# A nanobody against a Bacillota N-acetyltransferase

Target N-acetyltransferase, possibly a single domain of the protein: MNWEISRILDNQVGDFSSILMEATEWLRRTGKEMWTSEQVSVDSLLMVCAPEEMFLGYIDGVPAATMILQENDEIFWPDAPKGESLFLHKLSVRRRFAGTSLAVEMINWAKLKAKHDSKKFLRLDCAADRGKLCRFYEAQGFEKVREQVMFGTWPTAFYELATAY

Starting nanobody (VHH): EVQLAESGGGLVEPGGSLRLSCAASGRTLSVYTMGWGRQAPGKQRELVATINPRGITNYVDSVKGRFTISRDNAKNTVYLQMNSLKPEDTAVYYCNAKLDTNSYPSLDSWGQGTQVTVSS

Predicted complex (target, then binder):
């Protein structure tokens, strides 16, 4: 199996959305709803990020995984100094590629990008009440630095990993 | 919870202009993606213009070049400037505030709407 990770081409937002929609439906069917289909539609994704911030993982040339990497997160990390961090969002792997190491490879690529871009941290937030997801990020070397109920309704764990300087 | 109140709708002739305003209360708008949707009679509501916290805008093709969304975070207000109005722009226009997250369904708030009628 050959894997590859790169920023999307502008005409690939549909491929990106399709992978997220598959994950959304699978999580709903298994009782672990995380996103809505509208939330991960092409139109909604373009509302919250630019194509330059979207990355696809490939298995043998086939789009198989997503992530969003942004330099700011005004919602969950409003106090993070400008230029300090890369923020990871919307990590997902297509179901037929579940059981590969692609999710780990996506995170490893994000770590290397943060180092290359001279960021001190790779950071993320996730649902604090999803223990398996939290343990997955901890296994990748992330440290939980805060846990807080956001907006009165979202139990949130805040994770960071030192990447340079 | 954010509360949204639209104003500025009305009756206008084809080719005319209107400016819609959306005032927010309850929470500051600075972290929300704001938008304007519209619902014509017998149709589903559609988002036609959006602006994210960084000021990046998006428009559907049918209004691109004619409509301009803007935000004034100091006044907690979002605007829609509508120029070159056509009869097919007739609809109730709704302000939208969306708060996206990494791990939960987004929070989505809509105003009560303001009527825009384009007719001679």
């Amino acid at each position: 199996m050959n894997w590859e990770i790169s920023r999307i081409l502008d005409n690939q937002v549909g491929d990106f959305s399709s992978i997220l929609m598959e994950a959304t439906e699978w999580l709903r069917r298994t009782g672990k709803e995380m996103w809505t289909s509208e939330q991960v539609s092409v139109d909604s994704l373009l509302m919250v990020c630019a194509p330059e911030e979207m990355f696809l993982g490939y298995i043998d040339g086939v789009p198989a995984a997503t992530m969003i990497l942004q330099e700011n997160d005004e919602i969950f990390w409003p106090d993070a100094p400008k230029g300090e961090s890369l923020f990871l969002h919307k990590l997902s792997v297509r179901r037929r590629f579940a059981g590969t190491s692609l999710a780990v490879e996506m995170i490893n690529w994000a770590k290397l990008k943060a180092k290359h871009d001279s960021k001190k941290f790779l950071r993320l937030d996730c649902a604090a009440d999803r223990g398996k997801l939290c343990r997955f990020y901890e296994a990748q070397g992330f440290e939980k630095v805060r846990e807080q109920v956001m907006f009165g309704t979202w139990p949130t764990a805040f994770y960071e990993l030192a990447t340079a300087y | 919870e954010v509360q949204l109140a639209e104003s500025g709708g009305g009756l206008v002739e084809p080719g005319g202009s209107l400016r819609l305003s959306c005032a927010a209360s309850g929470r500051t708008l600075s972290v929300y993606t704001m938008g304007w949707g519209r619902q014509a009679p017998g149709k589903q509501r559609e988002l036609v213009a959006t602006i994210n916290p960084r000021g990046i805008t998006n428009y559907v093709d049918s209004v691109k070049g004619r409509f301009t969304i803007s935000r004034d975070n100091a006044k907690n207000t979002v605007y829609l400037q509508m120029n070159s109005l056509k009869p097919e722009d007739t609809a109730v226009y709704y302000c939208n505030a969306k708060l996206d997250t990494n791990s939960y369904p987004s929070l989505d708030s809509w105003g009560q709407g303001t009527q825009v009628t384009v007719s001679s």

The target site combines helical residues (Gln39, Asp43, Met47, Val48), strand residues (His89, Asp125 to Ala127, Trp154) and loop residues (Met34, Ile75, Phe76, Lys90, Phe151). The nanobody's CDR1 lies against target Ile75 and its CDR2 against target Met47, while CDR3 residues 99 to 107 spread between target Gln39 and Trp154.

All structures and binding effects here are predicted by computation, not measured. Numbering is sequential along each chain, not by an antibody scheme. Each design mutates the working design, the best nanobody so far, and is compared with it.

## Lys98 to Gly and Tyr104 to Phe

This design is predicted to bind worse. In CDR3, Lys98 only grazes target Glu38, while Tyr104 packs against target Ala127, Trp154 and Pro155 and hydrogen-bonds to the Pro155 backbone. The mutant has no reliable pose, so its contacts cannot explain the loss.

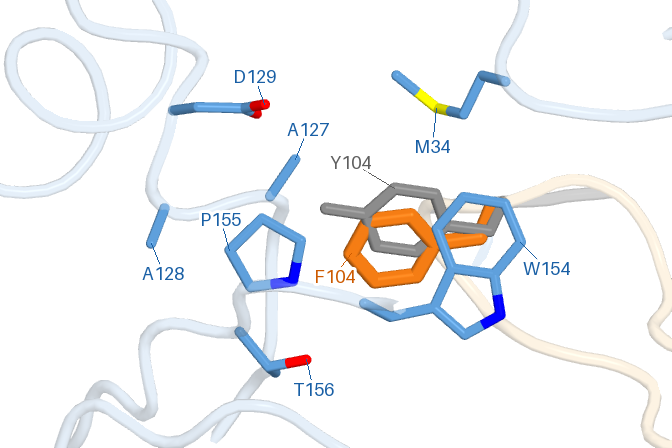
Tyr104 to Phe near target Ala127, Trp154 and Pro155, with the old side chain gray, the new one orange and the target's residues blue. Dashes in these pictures mark polar contacts in a single prediction; the description keeps to bonds found in a majority of the models.

## Thr101 to Lys and Ser103 to Met

Predicted binding is sharply reduced. Originally, Thr101 sits against target Phe76 and Trp154, and Ser103 against target Cys126 and Ala127. The model cannot place the mutant with confidence; the longer side chains may simply not fit.

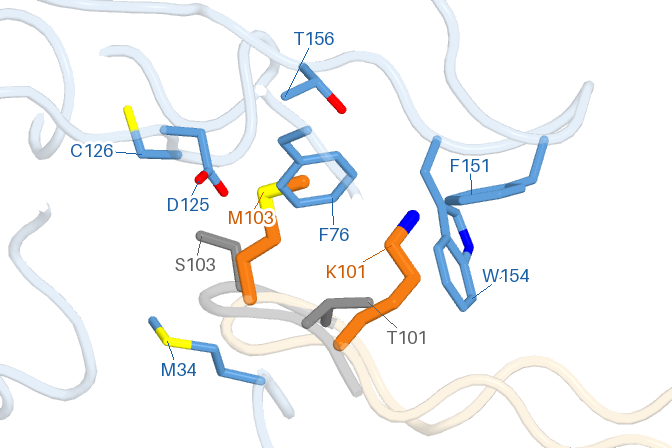
Thr101 to Lys and Ser103 to Met, with target Phe76, Cys126 and Trp154.

## Tyr104 to Leu and Leu107 to Ile

The pair comes out behind in the prediction. Both original residues rest on target Trp154, and the mutant's placement is uncertain. Removing the ring at 104 and shifting the branch at 107 could each disturb that packing.

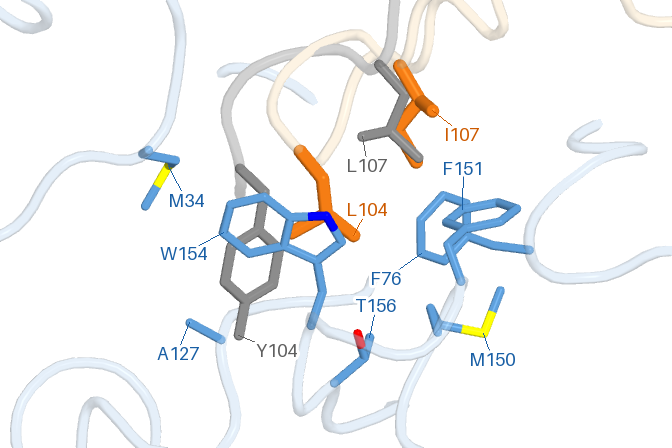
Tyr104 to Leu and Leu107 to Ile, with target Ala127, Phe151 and Trp154.

## Asn58 to Leu and Tyr104 to Phe

This design is predicted to bind better and becomes the working design. In CDR2, Leu58 trades a hydrogen bond with the target's Leu46 backbone for packing on target Asp43 and Met47, while nanobody Thr33 and Thr50 leave Met47. Phe104 loses the hydrogen bond to target Pro155 but keeps its packing and backbone bonds.

Leucine plausibly suits the nonpolar methionine, though neither mutation is tested alone. Because Phe104 also appears in the first design, suspicion there shifts toward Gly98.

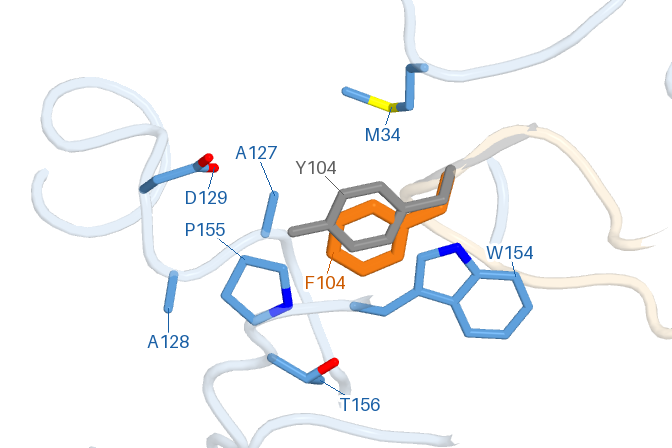
Tyr104 to Phe, with target Met34, Ala127, Trp154 and Pro155.

## Phe104 to Met and Ser106 to Asn

These mutations are predicted to be very damaging. Met104 still reaches target Ala127 and Trp154 but loses Pro155, while Asn106 adds a hydrogen bond to target Gln39. A flexible chain may be a poor substitute for a flat ring, although the modest contact changes hardly explain so large a drop.

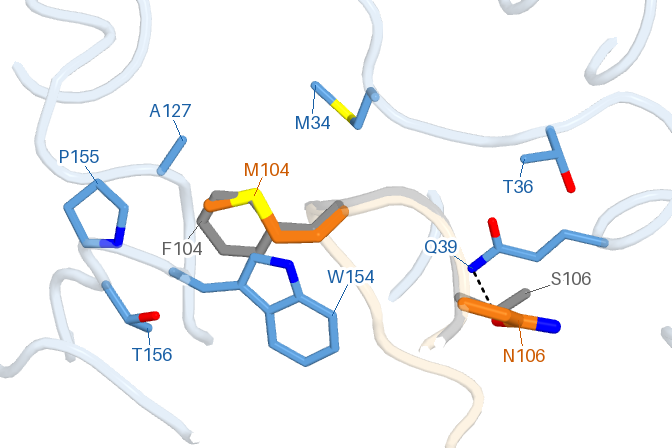
Phe104 to Met and Ser106 to Asn, with target Gln39, Trp154 and Pro155.

## Phe104 to Leu and Ser106 to Asp

The design falls far behind in the prediction, and no dependable pose emerges. It removes the ring from target Trp154 and puts a charge where Ser106 lies against target Gln39. Either could be responsible.

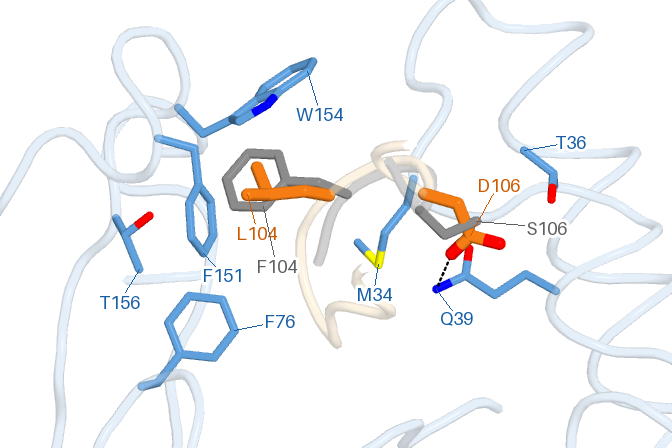
Phe104 to Leu and Ser106 to Asp, with target Gln39 and Trp154.

## Asp100 to Glu and Thr101 to Asn

Predicted binding is essentially unchanged, and the working design stays. Glu100 loses the aspartate's salt bridge to target Lys90 and hydrogen bond to target Gln39, while Asn101 keeps the packing on target Phe76 and Trp154. Nanobody Asn102 rearranges its bonds to Lys90 and gains one to target Gln70, which may compensate.

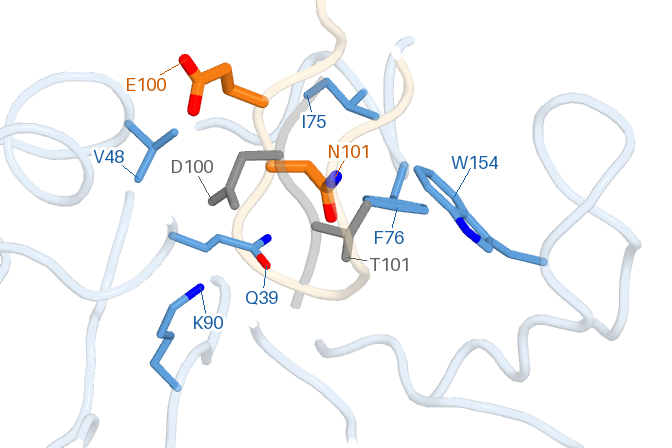
Asp100 to Glu and Thr101 to Asn, with target Gln39, Phe76 and Lys90.

## Leu58 to Glu and Ser103 to Gly

This pair is predicted to bind much worse. Glu58 still touches target Met47 but brings a negative charge close to target Asp43. Gly103 gives up the serine's hydrogen bond to the target's Asp125 backbone and its packing on Cys126 and Ala127. Repulsion and lost packing may both contribute.

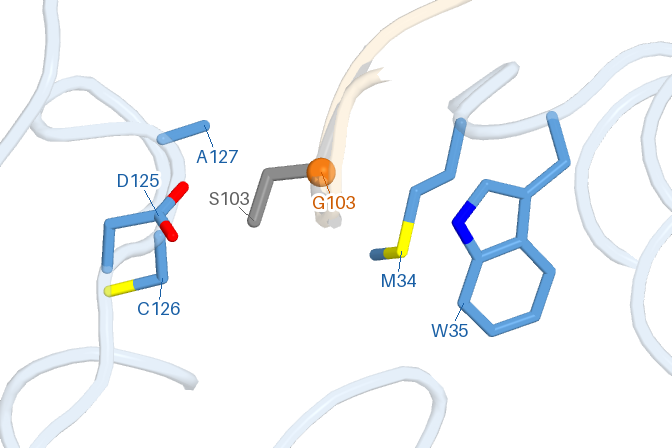
Ser103 to Gly, with target Asp125, Cys126 and Ala127.

## Val31 to Ile and Asn102 to Asp

The mutations are predicted to be tolerated, with no clear gain, and are not kept. In CDR1, Ile31 extends the valine's packing on target Glu74 and Ile75 to Phe151. Asp102 forms a salt bridge with target Lys90 as nanobody Asp100 loses its own, so the charge pairing merely moves.

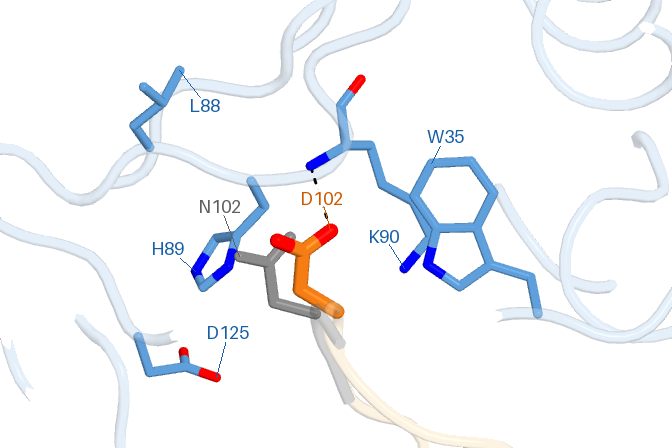
Asn102 to Asp, with target His89, Lys90 and Asp125.

## Ile51 to Trp and Pro105 to Leu

Predicted binding drops steeply. Ile51 in CDR2 only brushes target Met47, whereas Pro105 packs on target Glu33 and Met34. The mutant's binding mode is unresolved. Tryptophan could crowd the nanobody's own structure, or losing proline could loosen CDR3.

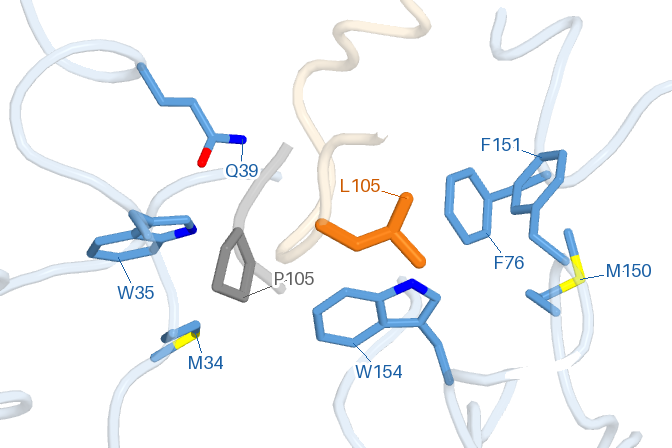
Pro105 to Leu, with target Met34, Trp35 and Gln39.

## Arg54 to Ser and Leu99 to Phe

The prediction puts this design behind. Arg54 makes only glancing contacts here, including with target Glu53, and Ser54 barely reaches target Asn72. Phe99 retains the leucine's packing on target Ile75 and Phe151 but loses Trp154, suggesting that the ring fits this hydrophobic patch less well.

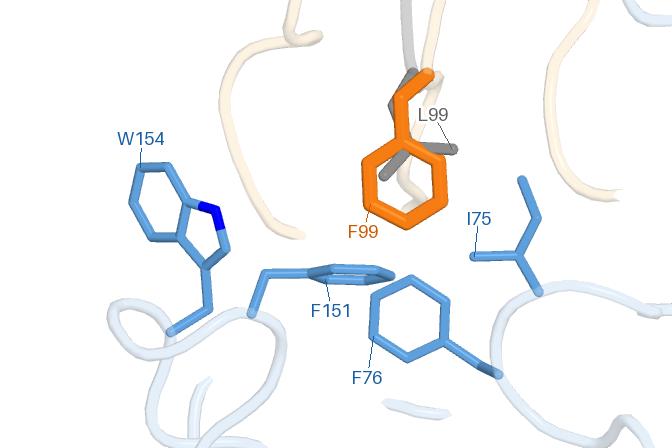
Leu99 to Phe, with target Ile75, Phe151 and Trp154.

## Val31 to Ile and Asn52 to Ser

Predicted binding is improved, and both mutations join the working design. Ile31 again reaches target Phe151. Ser52 preserves the asparagine's packing and hydrogen bond to the target's Met47 backbone, while nanobody Arg54 settles onto target Val48 and Cys49, and nanobody Ile56 onto Met47. The smaller serine may let CDR2 sit closer, although the gain belongs to the pair.

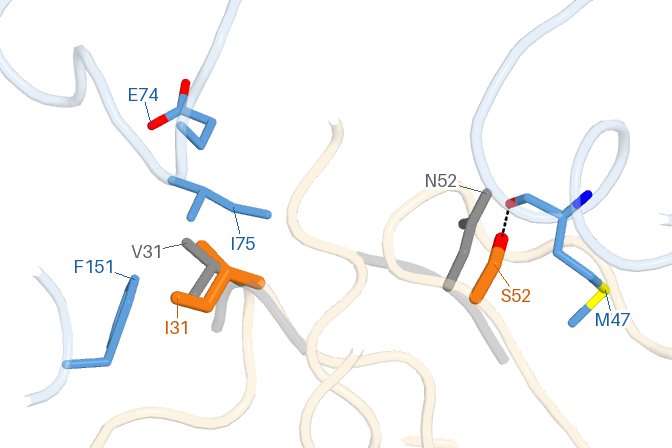
Val31 to Ile and Asn52 to Ser, with target Met47, Ile75 and Phe151.

## Ser52 to Glu and Leu58 to Lys

This combination is predicted to be highly damaging. Glu52 still packs on target Met47 but loses the bond to its backbone. Lys58 makes no lasting contact, even though the leucine it replaces lies against acidic target Asp43. With either charge at 58 appearing in a poor design, nonpolar packing seems the better fit.

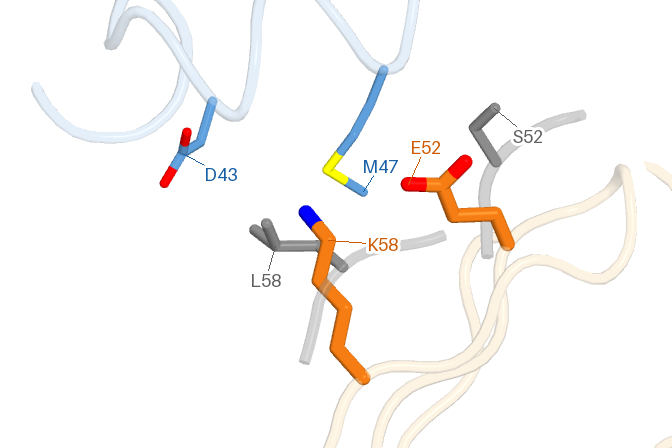
Ser52 to Glu and Leu58 to Lys, with target Asp43 and Met47.

## Arg54 to Tyr and Asn102 to Gly

The design comes out about level in the prediction and is not adopted. Tyr54 keeps the packing on target Val48 but loses the salt bridge Arg54 now makes with target Glu53. Gly102 gives up hydrogen bonds to target His89 and Lys90, retaining its backbone bond to target Trp35. These polar side-chain contacts may contribute little overall.

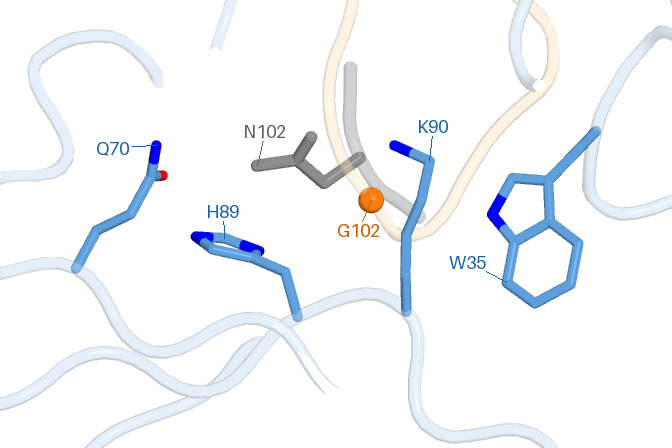
Asn102 to Gly, with target Trp35, His89 and Lys90.

## Phe104 to Val and Ser106 to Gly

Binding is predicted to be far worse. Phe104 at this point packs on target Phe76, Ala127, Trp154, Pro155 and Thr156, of which valine reaches only Trp154. Both positions lose their backbone hydrogen bonds to target Gln39. The smaller residues probably leave the site underfilled and the loop less secure.

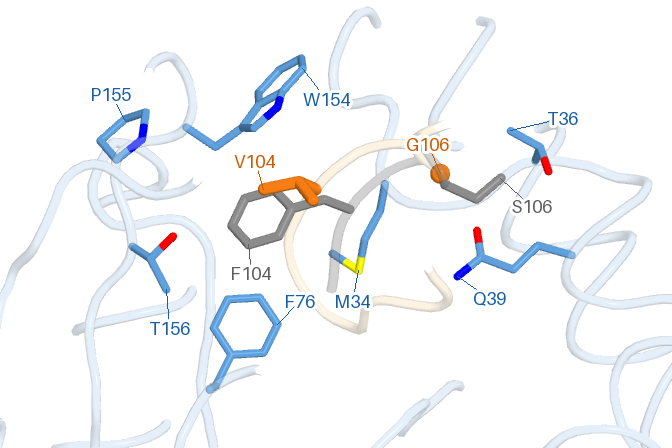
Phe104 to Val and Ser106 to Gly, with target Gln39, Phe76 and Trp154.

## Pro53 to Tyr and Leu107 to Gln

These mutations are predicted to be advantageous and are carried forward. Pro53 in CDR2 has no steady target contact, whereas Tyr53 packs on target Val48 and Ile75. Nanobody Arg54 also gains a hydrogen bond to the Val48 backbone. Gln107 rests on target Trp154 as leucine does, so the new tyrosine packing is the likelier, though unproven, cause.

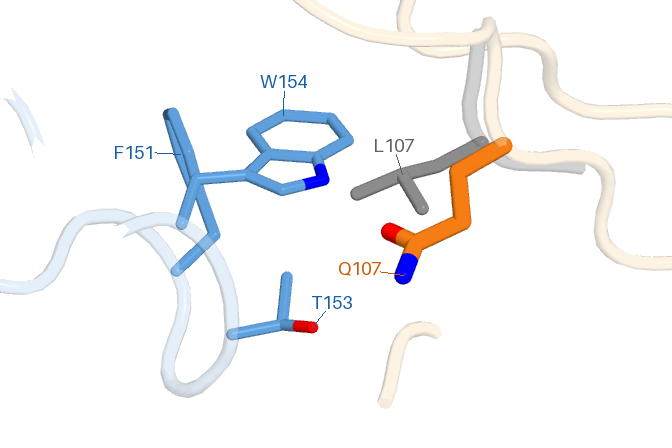
Leu107 to Gln, with target Phe151, Thr153 and Trp154.

## Tyr53 to Trp and Phe104 to Asn

The pair is predicted to bind worse. Trp53 merely skims target Val48 and loses Ile75, perhaps because it is too bulky. Asn104 preserves the backbone bonds to target Met34 and Gln39 but packs only on target Trp154, suggesting that a small polar group cannot replace the ring.

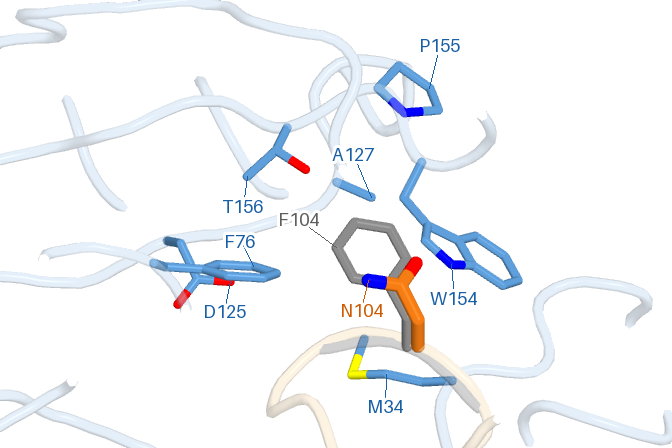
Phe104 to Asn, with target Phe76, Ala127 and Trp154.

## Thr101 to Gln and Ser106 to Tyr

Predicted binding is reduced. Gln101 shifts from target Phe76 to Phe151, staying on Trp154, and loses its backbone bond to target Gln39. Tyr106 keeps the serine's contacts, while nanobody Asn102 moves off target His89 and Lys90. The longer glutamine may displace this part of CDR3.

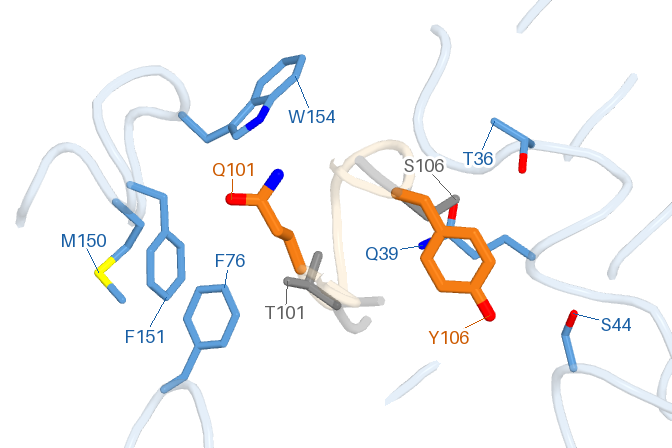
Thr101 to Gln and Ser106 to Tyr, with target Gln39, Phe76 and Phe151.

## The resulting nanobody

The best design carries Val31 to Ile, Asn52 to Ser, Pro53 to Tyr, Asn58 to Leu, Tyr104 to Phe and Leu107 to Gln. It is predicted to bind far better than the starting nanobody, with a confidently modelled interface.

Final sequence: EVQLAESGGGLVEPGGSLRLSCAASGRTLSIYTMGWGRQAPGKQRELVATISYRGITLYVDSVKGRFTISRDNAKNTVYLQMNSLKPEDTAVYYCNAKLDTNSFPSQDSWGQGTQVTVSS

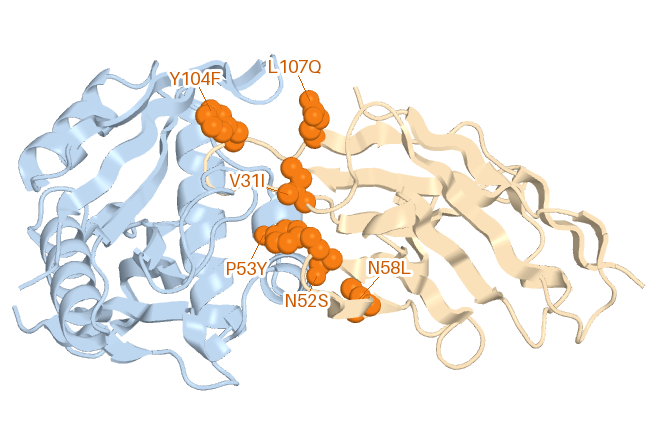
The whole final complex, with the target pale blue, the nanobody pale orange and side chains that differ from the start as orange spheres.

## What the target wants from a binder

The predictions favor a CDR3 that packs around target Trp154 and hydrogen-bonds through its backbone to target Met34, Trp35 and Gln39. That means an aromatic ring at nanobody position 104, leucine at 99, compact side chains at 101, 103 and 106, and proline retained at 105. The side chains at 54, 100 and 102 appear more negotiable.

Around the target's Met47, Val48 and Ile75, the predictions favor close, largely nonpolar packing from nanobody Ile31, Tyr53 and Leu58, with a small hydrogen-bonding serine at 52.

They disfavor designs with nonaromatic residues at 104, charges at 52 or 58, long side chains at 101, glycine at 98 or 103, or tryptophan at 51 or 53. Since every mutation comes paired with another, these single-position preferences remain inferences.